# Tuning a nanobody against an Hpt domain-containing protein

The surface that this nanobody covered on its target, an Hpt domain-containing protein from Noviherbaspirillum, was built mostly from helices. One part was rich in leucine, valine and other hydrophobic residues. Beside it ran a stretch of glycines and other small residues, and a few charged side chains were scattered around them.

Target sequence: MTPPPVYRCCQPGLLFDAVDRDAVIFLDLAQVFHQETIARFDDIVRASAAGAFADMGYEAHSLKGTVGAVGATGLVQLLRDIETAGLEQRRPCTAEQLAQLQQQLQAARDDMAAFVATLQQPD

Starting nanobody: QVQLVESGGGLVQAGGSLRLSCAASGFTDDVYLMAWYRQAPGKEREWVAAILPGFDTIKYADSVKGRFTISRDNAKNTVYLQMNSLKPEDTAVYYCYVYTDSNYWGQGTQVTVSA

Predicted structure:
């Protein structure tokens, strides 16, 4: 009675395998993932708007590490581009980049939540 | 491209120590997961320890907690597994695993712990 989830943006099973398929550990990491993808997105937006391009790049670098651990390859590339814009080019994010980042981060959070639901389903 | 070379395996008496190294070459800038796995004869490959840089955390299997330590040296692009208080049940081929944008496995190094 369990329809298989369809993951659109990331591979939650990659992180699950990395912690020995321990559901308790994974649930803790999924909560961190949720919080960090919201908080660091907000920090990127603020740094971009303030012209704080080094901070923007450092935040993008950190977020890239978080989403990379769940195999979100499209997000990794987008954040790599934002990191380069901040650290090397001293340029803000474009409105299109921020919209894509927000949309893809939400999709990754949805993927993680769907995976968490499979771990909490009763028999 | 990316290559992982394990070293440090060998034969050791119970209670002894070994340090495994996993030298990585051809690495991209971003390493998202680093882990050690092991496989004993006739058993499935099992996870031992992992470093999760994007979550600022390190995790261990219960069977090795307190005895093994995973670490990395970013300057040398090397992952280590310090194994102390070794037991015969730790006998296995140990594999280094790294995830960047692809899965990379080392060829393995044999650890044999005699009574």
């Amino acid at each position: 009675m369990t329809p298989p989830p369809v993951y659109r943006c990331c591979q939650p099973g990659l992180l699950f395998d990395a912690v020995d398929r321990d559901a308790v550990i994974f649930l803790d990491l999924a909560q961190v993932f949720h919080q960090e993808t919201i908080a660091r997105f907000d920090d990127i937006v603020r740094a971009s708007a303030a012209g704080a391009f080094a901070d923007m790049g450092y935040e993008a670098h950190s977020l890239k590490g978080t989403v990379g651990a769940v195999g979100a390859t499209g997000l990794v590339q987008l954040l790599r581009d934002i990191e380069t814009a901040g650290l090397e080019q001293r340029r803000p994010c474009t409105a299109e980049q921020l919209a894509q980042l927000q949309q893809q981060l939400q999709a990754a959070r949805d993927d993680m939540a769907a995976f968490v639901a499979t771990l909490q389903q009763p028999d | 491209q990316v290559q992982l070379v394990e070293s440090g395996g060998g034969l050791v008496q119970a209670g002894g120590s070994l340090r495994l190294s996993c030298a990585a070459s051809g690495f991209t800038d971003d390493v998202y997961l680093m882990a050690w796995y092991r496989q004993a004869p006739g058993k499935e490959r099992e996870w031992v320890a992992a470093i999760l840089p994007g979550f600022d955390t390190i995790k261990y299997a219960d069977s090795v907690k307190g005895r093994f330590t995973i670490s990395r040296d970013n300057a040398k692009n090397t992952v280590y597994l310090q194994m102390n208080s070794l037991k015969p049940e730790d006998t296995a081929v140990y594999y280094c695993y790294v995830y960047t944008d692809s899965n990379y496995w080392g060829q393995g190094t044999q650890v044999t712990v005699s009574a």

All structures and binding effects described here were predicted by computer, and none was measured in a lab. Residues are numbered sequentially along each chain, not by an antibody scheme.

In the starting model, the nanobody's CDR2 set F55 among the target's hydrophobic residues, with L52 and G54 nearby. CDR1 laid Y32 across the glycine-bearing helix and paired D30 with target K64. Framework residue W47 and CDR3 residue Y99 also reached the target. Each step below mutated the template, meaning the best design up to that point.

## Step 1: G54->T

With G54->T in CDR2, the nanobody was predicted to bind more weakly. Threonine kept the glycine's backbone hydrogen bond to target T66 and added a contact with target G65. However, the pose shifted, pulling binder Y32 off target K64 and V76 and breaking the hydrogen bond from binder W47 to the backbone of target A18. There may have been too little room for a side chain so close to the helix.

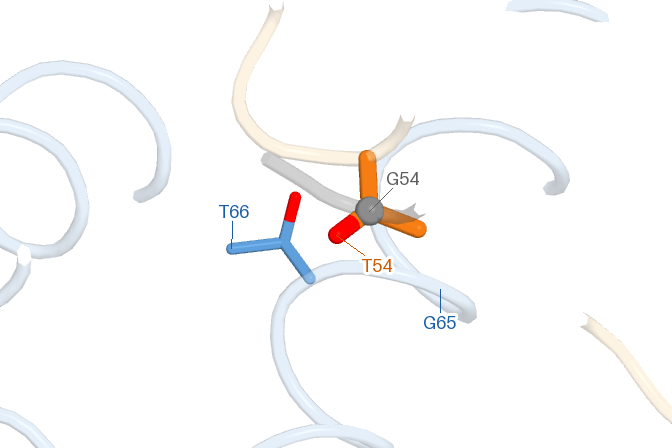
G54->T beside target G65 and T66, with the old residue in gray, the new one in orange and the target's residues in blue. These views use one predicted model apiece and draw its polar contacts as dashes; the text goes by what most predictions agree on, which may be fewer bonds.

## Step 2: G54->A/Y99->L

The modelled interaction got weaker with G54->A/Y99->L. Alanine preserved the backbone hydrogen bond and leaned against target G65 and T66. In CDR3, leucine touched target A69, whereas tyrosine had reached L14 and G71. Crowding at position 54 or the shorter reach at 99 could have been responsible, but the pair did not separate them.

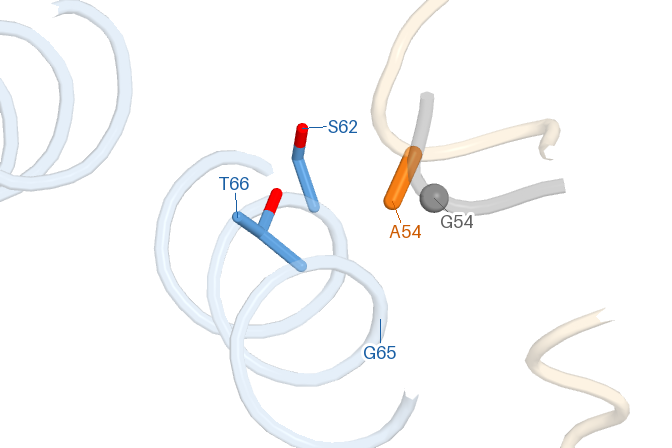
G54->A with target S62, G65 and T66.

## Step 3: F55->V

F55->V was predicted to diminish binding sharply. The phenylalanine ring had nestled among target L15, L29, V32, F33, T66 and A69. Valine met only E36 and T66, in a shifted pose. Although hydrophobic, it was probably too short to fill the pocket that the ring had occupied.

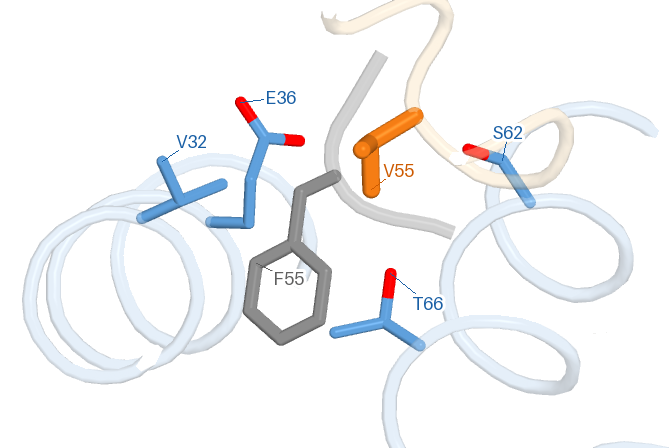
F55->V near target V32, E36, S62 and T66, with the old binder laid onto the new pose.

## Step 4: L52->D

Mutating CDR2 with L52->D made the modelled interaction much weaker. Leucine had rested against target L15, and the aspartate variant could not be placed reliably on the target. A likely reason was the cost of stripping water from a charged group and setting it beside nonpolar side chains.

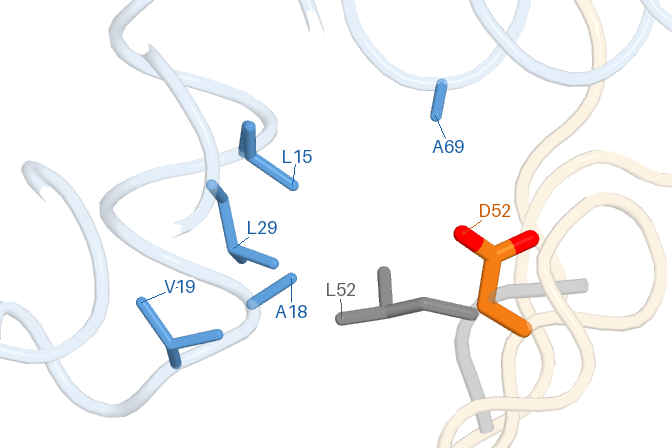
L52->D laid onto the template's pose, near target L15, A18, V19, L29 and A69.

## Step 5: Y32->N

The CDR1 variant Y32->N was predicted to bind more weakly. Tyrosine had spanned target K64, G65, G68 and V76, while asparagine reached only G68. Binder W47 and Y99 lost contacts too. Glycines leave a flat, exposed patch on a helix, which a broad ring plausibly covered better than a small amide could.

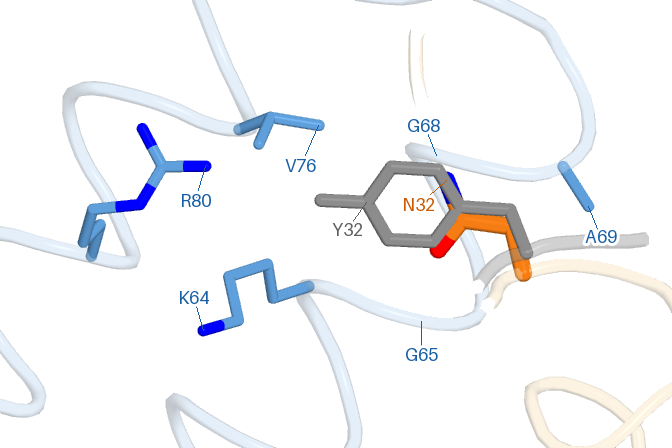
Y32->N with target K64, G65, G68, A69, V76 and R80.

## Step 6: F55->S/T57->L

Together, F55->S/T57->L were predicted to diminish binding greatly. In the template, F55 filled the hydrophobic pocket and T57 only grazed target L29. The variant had no dependable pose. Trading the ring for a small polar serine was the likelier cause, given step 3, though neither mutation was tested alone.

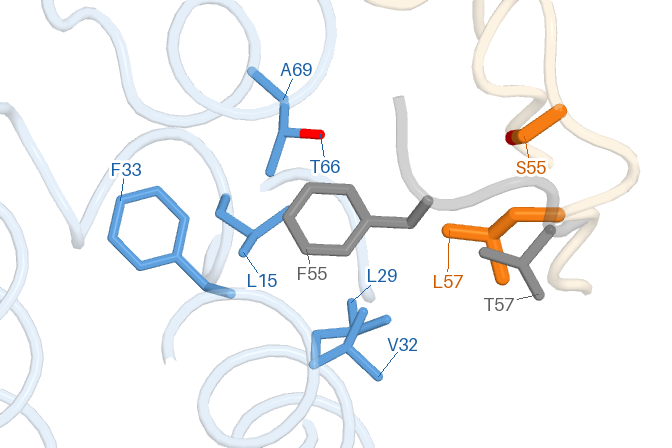
F55->S/T57->L laid onto the template's pose, among target L15, L29, V32, F33, T66 and A69.

## Step 7: Y32->D

With Y32->D, the modelled interaction became far weaker. No trustworthy arrangement emerged to replace the one in which tyrosine lay over target G65 and G68. Aspartate is about the size of asparagine yet fared worse, suggesting that its charge added a penalty to the loss of the ring.

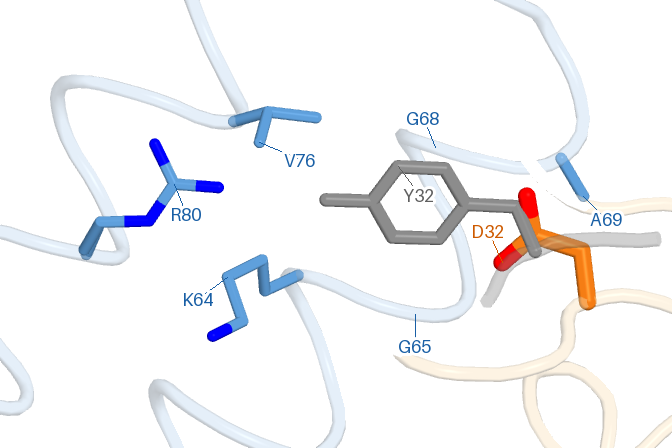
Y32->D beside target K64, G65, G68, A69, V76 and R80.

## Step 8: D29->N

D29->N in CDR1 was predicted to boost binding, and this variant became the template. Neither the aspartate nor the asparagine held a lasting contact with the target. Elsewhere, binder L33 gained a contact with target A69, while binder Y32 and W47 stopped resting against target K64 and A18, respectively. Removing a charge may have affected the loop indirectly, but the contacts did not explain the gain.

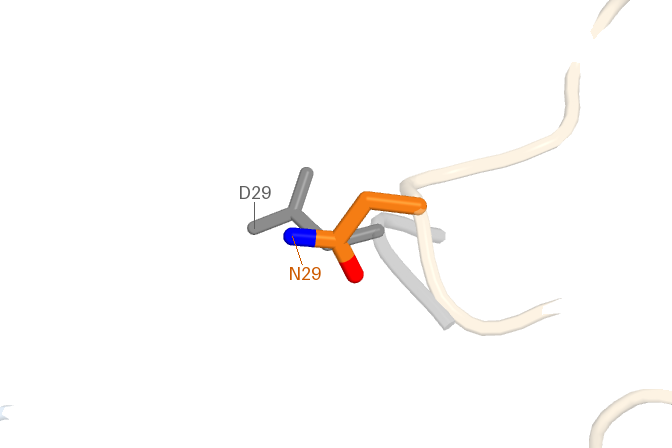
D29->N, with no target residue close enough to be drawn.

## Step 9: F55->V

On the new template, F55->V gave a nanobody predicted to bind much more weakly. The ring had still occupied the pocket around target L29, V32 and F33, and this time the valine variant found no convincing pose. D29->N had apparently not eased the need for a large side chain here.

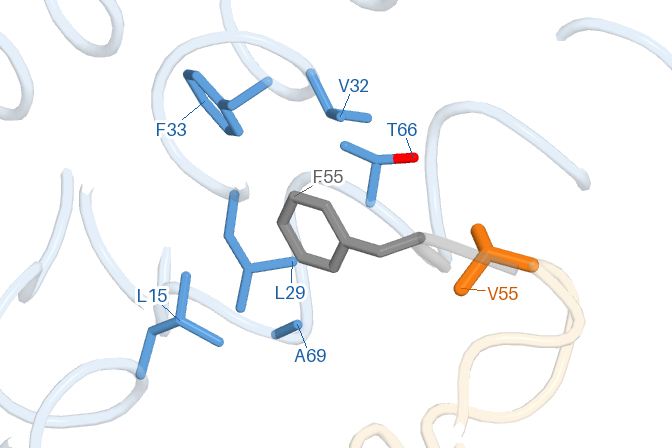
F55->V laid onto the template's pose, with target L15, L29, V32, F33, T66 and A69.

## Step 10: Y32->D

Repeating Y32->D on this template left the modelled interaction far weaker. Tyrosine had covered target G65, G68, A69 and V76, of which aspartate kept only G68 and A69. The hydrogen bond from binder W47 to target A18 also disappeared. The short carboxylate formed no salt bridge that might have repaid the lost coverage.

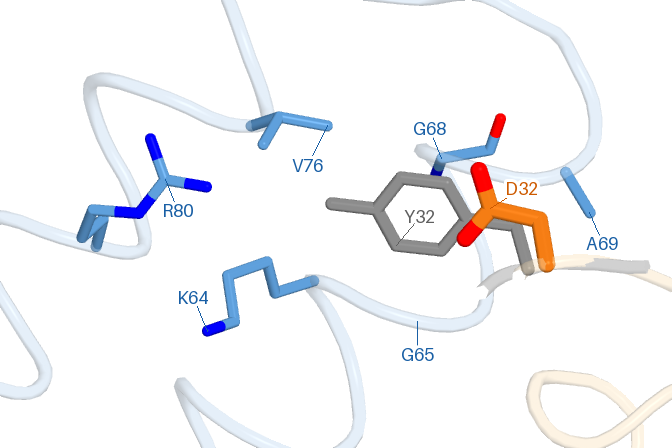
Y32->D with target K64, G65, G68, A69, V76 and R80.

## Step 11: F55->K

F55->K was predicted to diminish binding severely. In a shifted pose, lysine lay outside the phenylalanine's pocket, forming a salt bridge with target E59 while pressing against the like-charged target R40. Binder Y37 gained hydrogen bonds to the backbone of target A18 and D20. These new polar contacts evidently could not replace a buried hydrophobic ring.

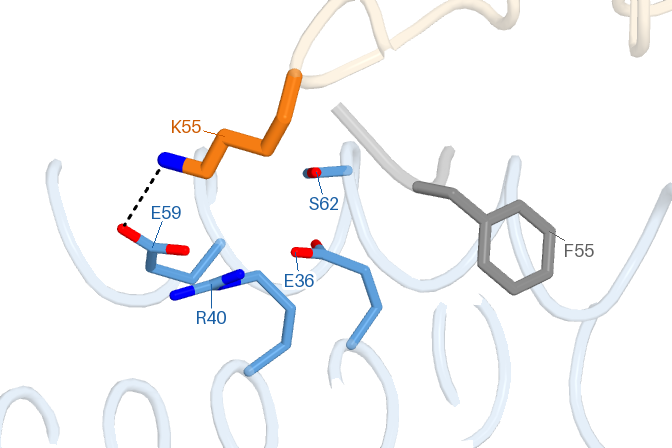
F55->K near target E36, R40, E59 and S62, with the old binder laid onto the new pose.

## Step 12: Y32->Q

Carrying Y32->Q, the nanobody was predicted to bind far more weakly. Its position on the target was uncertain, so no new contacts could be compared with tyrosine's span from target G65 to V76. Because glutamine is neutral, charge alone could not account for the losses at this position. The missing ring was the common thread.

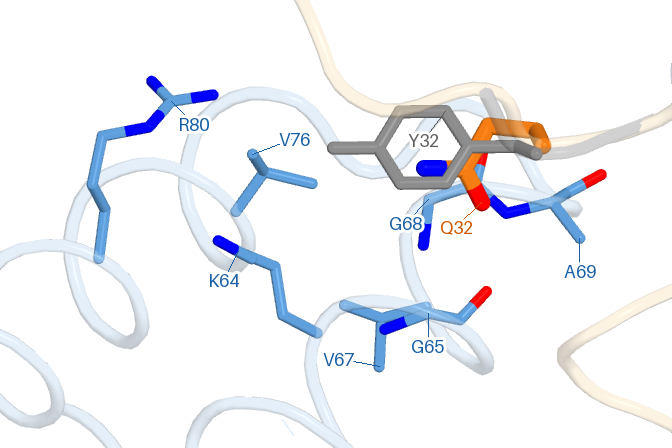
Y32->Q laid onto the template's pose, near target K64, G65, G68, A69 and V76.

## Step 13: Y32->K/G54->N

The double mutation Y32->K/G54->N made the modelled interaction much weaker. Both original residues had met the same target helix, Y32 around G65 and G68 and G54 at T66, and the variant had no reliable placement. Losing the ring and crowding the helix could each have contributed.

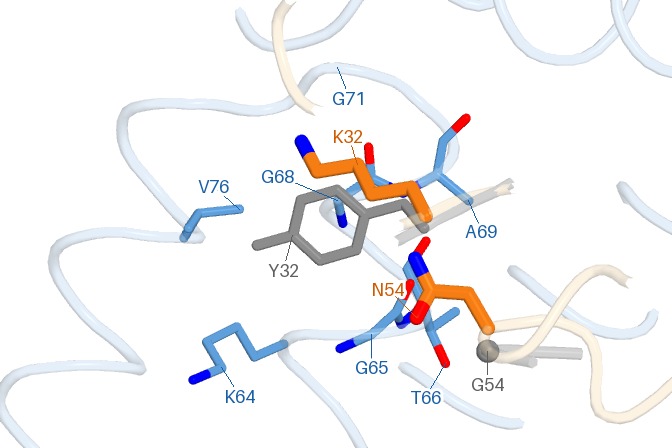
Y32->K/G54->N laid onto the template's pose, near target K64, G65, T66, G68 and V76.

## Step 14: F55->I/Y99->R

F55->I/Y99->R was predicted to diminish binding. Isoleucine retained target V32 and T66 but lost the rest of the pocket. Arginine gave up tyrosine's contact with target L14 to lie against A69 and hydrogen-bond to its backbone. The drop was milder than with other F55 replacements, although either the isoleucine or the arginine could have softened it.

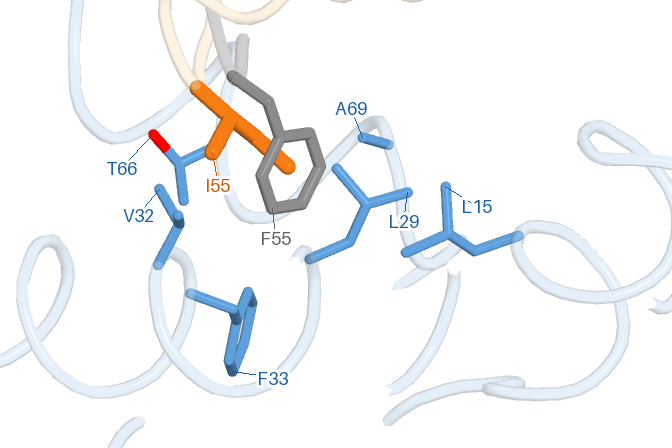
F55->I among target L15, L29, V32, F33, T66 and A69.

## Step 15: G54->R

After G54->R, the modelled interaction was far weaker. Glycine had sat close enough for its backbone to hydrogen-bond with target T66, whereas the arginine variant settled into no clear pose. As with threonine, lack of space was a reasonable explanation, now with a much longer, charged side chain.

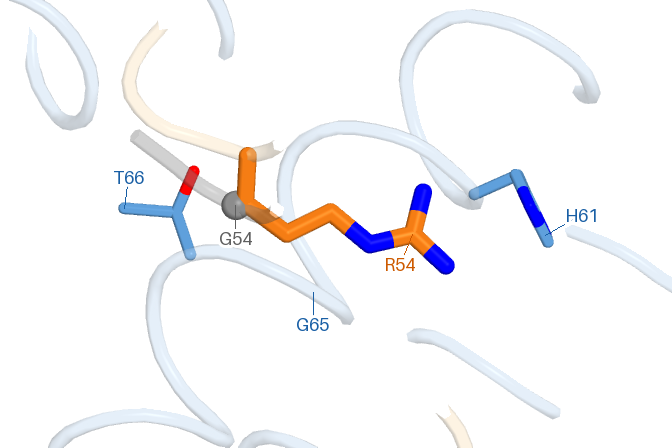
G54->R laid onto the template's pose, beside target H61, G65 and T66.

## Step 16: L52->I

With L52->I, the nanobody was predicted to bind much more tightly, and the mutation joined D29->N in the template. Just before this step, leucine had touched target L29, and isoleucine touched L15 instead. Isoleucine is similarly hydrophobic but branches nearer the backbone, which may have fitted this surface better or steadied CDR2. The starting design's leucine had also touched L15, so that contact alone did not explain so large a gain.

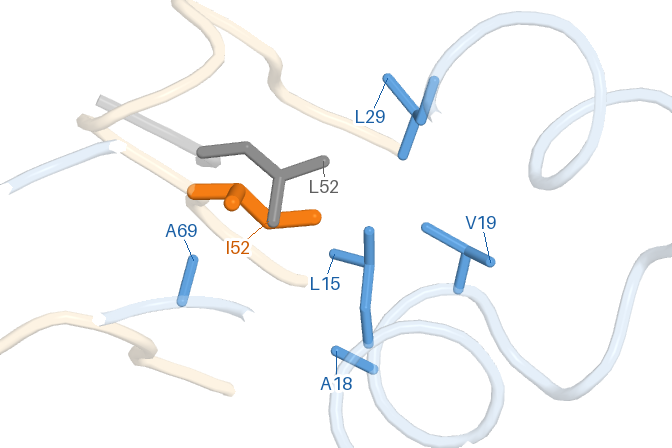
L52->I with target L15, A18, V19, L29 and A69.

## Step 17: L33->I/T57->L

The modelled interaction got stronger with L33->I/T57->L, and both mutations were kept. In CDR1, isoleucine held on to target L14 and A18 but let go of A69. In CDR2, leucine settled against target L29, which threonine had only brushed. Wider hydrophobic coverage beside binder F55 was a plausible benefit, but neither mutation could be credited alone.

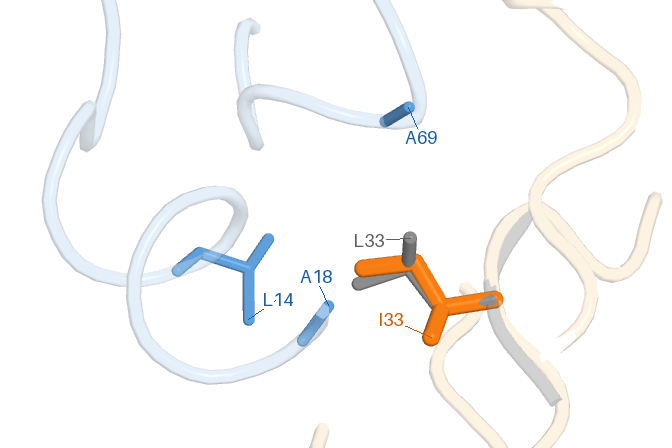
L33->I beside target L14, A18 and A69.

## The design with D29->N/L33->I/L52->I/T57->L

The best design overall was: QVQLVESGGGLVQAGGSLRLSCAASGFTNDVYIMAWYRQAPGKEREWVAAIIPGFDLIKYADSVKGRFTISRDNAKNTVYLQMNSLKPEDTAVYYCYVYTDSNYWGQGTQVTVSA

It was predicted to bind far more tightly than the starting nanobody, and its interface was modelled with confidence.

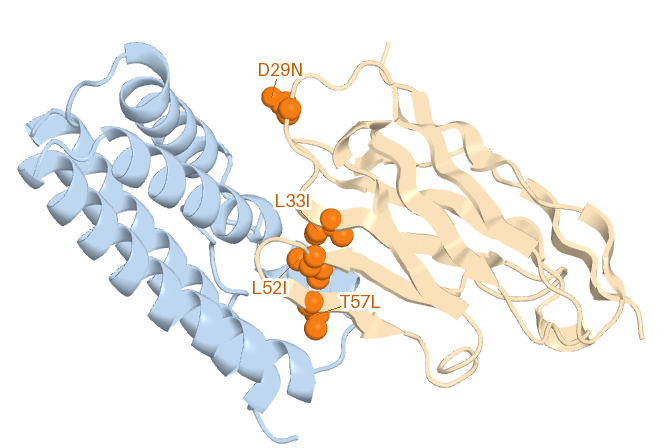
The whole final complex, with the target in pale blue, the binder in pale orange and the side chains that differ from the start as orange spheres.

## What this target wants from a binder

The predictions favored aromatic anchors at binder positions 55 and 32. F55 filled a pocket finally lined by target L15, L29, V32, F33, T66, A69 and V70, while Y32 lay across target G65, G68, A69 and V76. Glycine was preferred at binder position 54, where the backbone hydrogen-bonded to target T66.

Around these anchors, the models favored branched hydrophobic side chains, most clearly isoleucine at 52 and, as a pair, isoleucine at 33 with leucine at 57. Asparagine was preferred to aspartate at binder position 29, for reasons that remained unclear. Binder Y99 touched target L14 and G71 but was only ever changed alongside another residue. Binder D30, W47 and K59 were never varied, and they engaged target K64, A18 through D20, and I25, respectively.

The predictions argued against smaller, polar or charged replacements for either aromatic anchor, added bulk at position 54, and a negative charge at 52. They favored keeping both rings and the glycine in place while refining the hydrophobic shapes around them.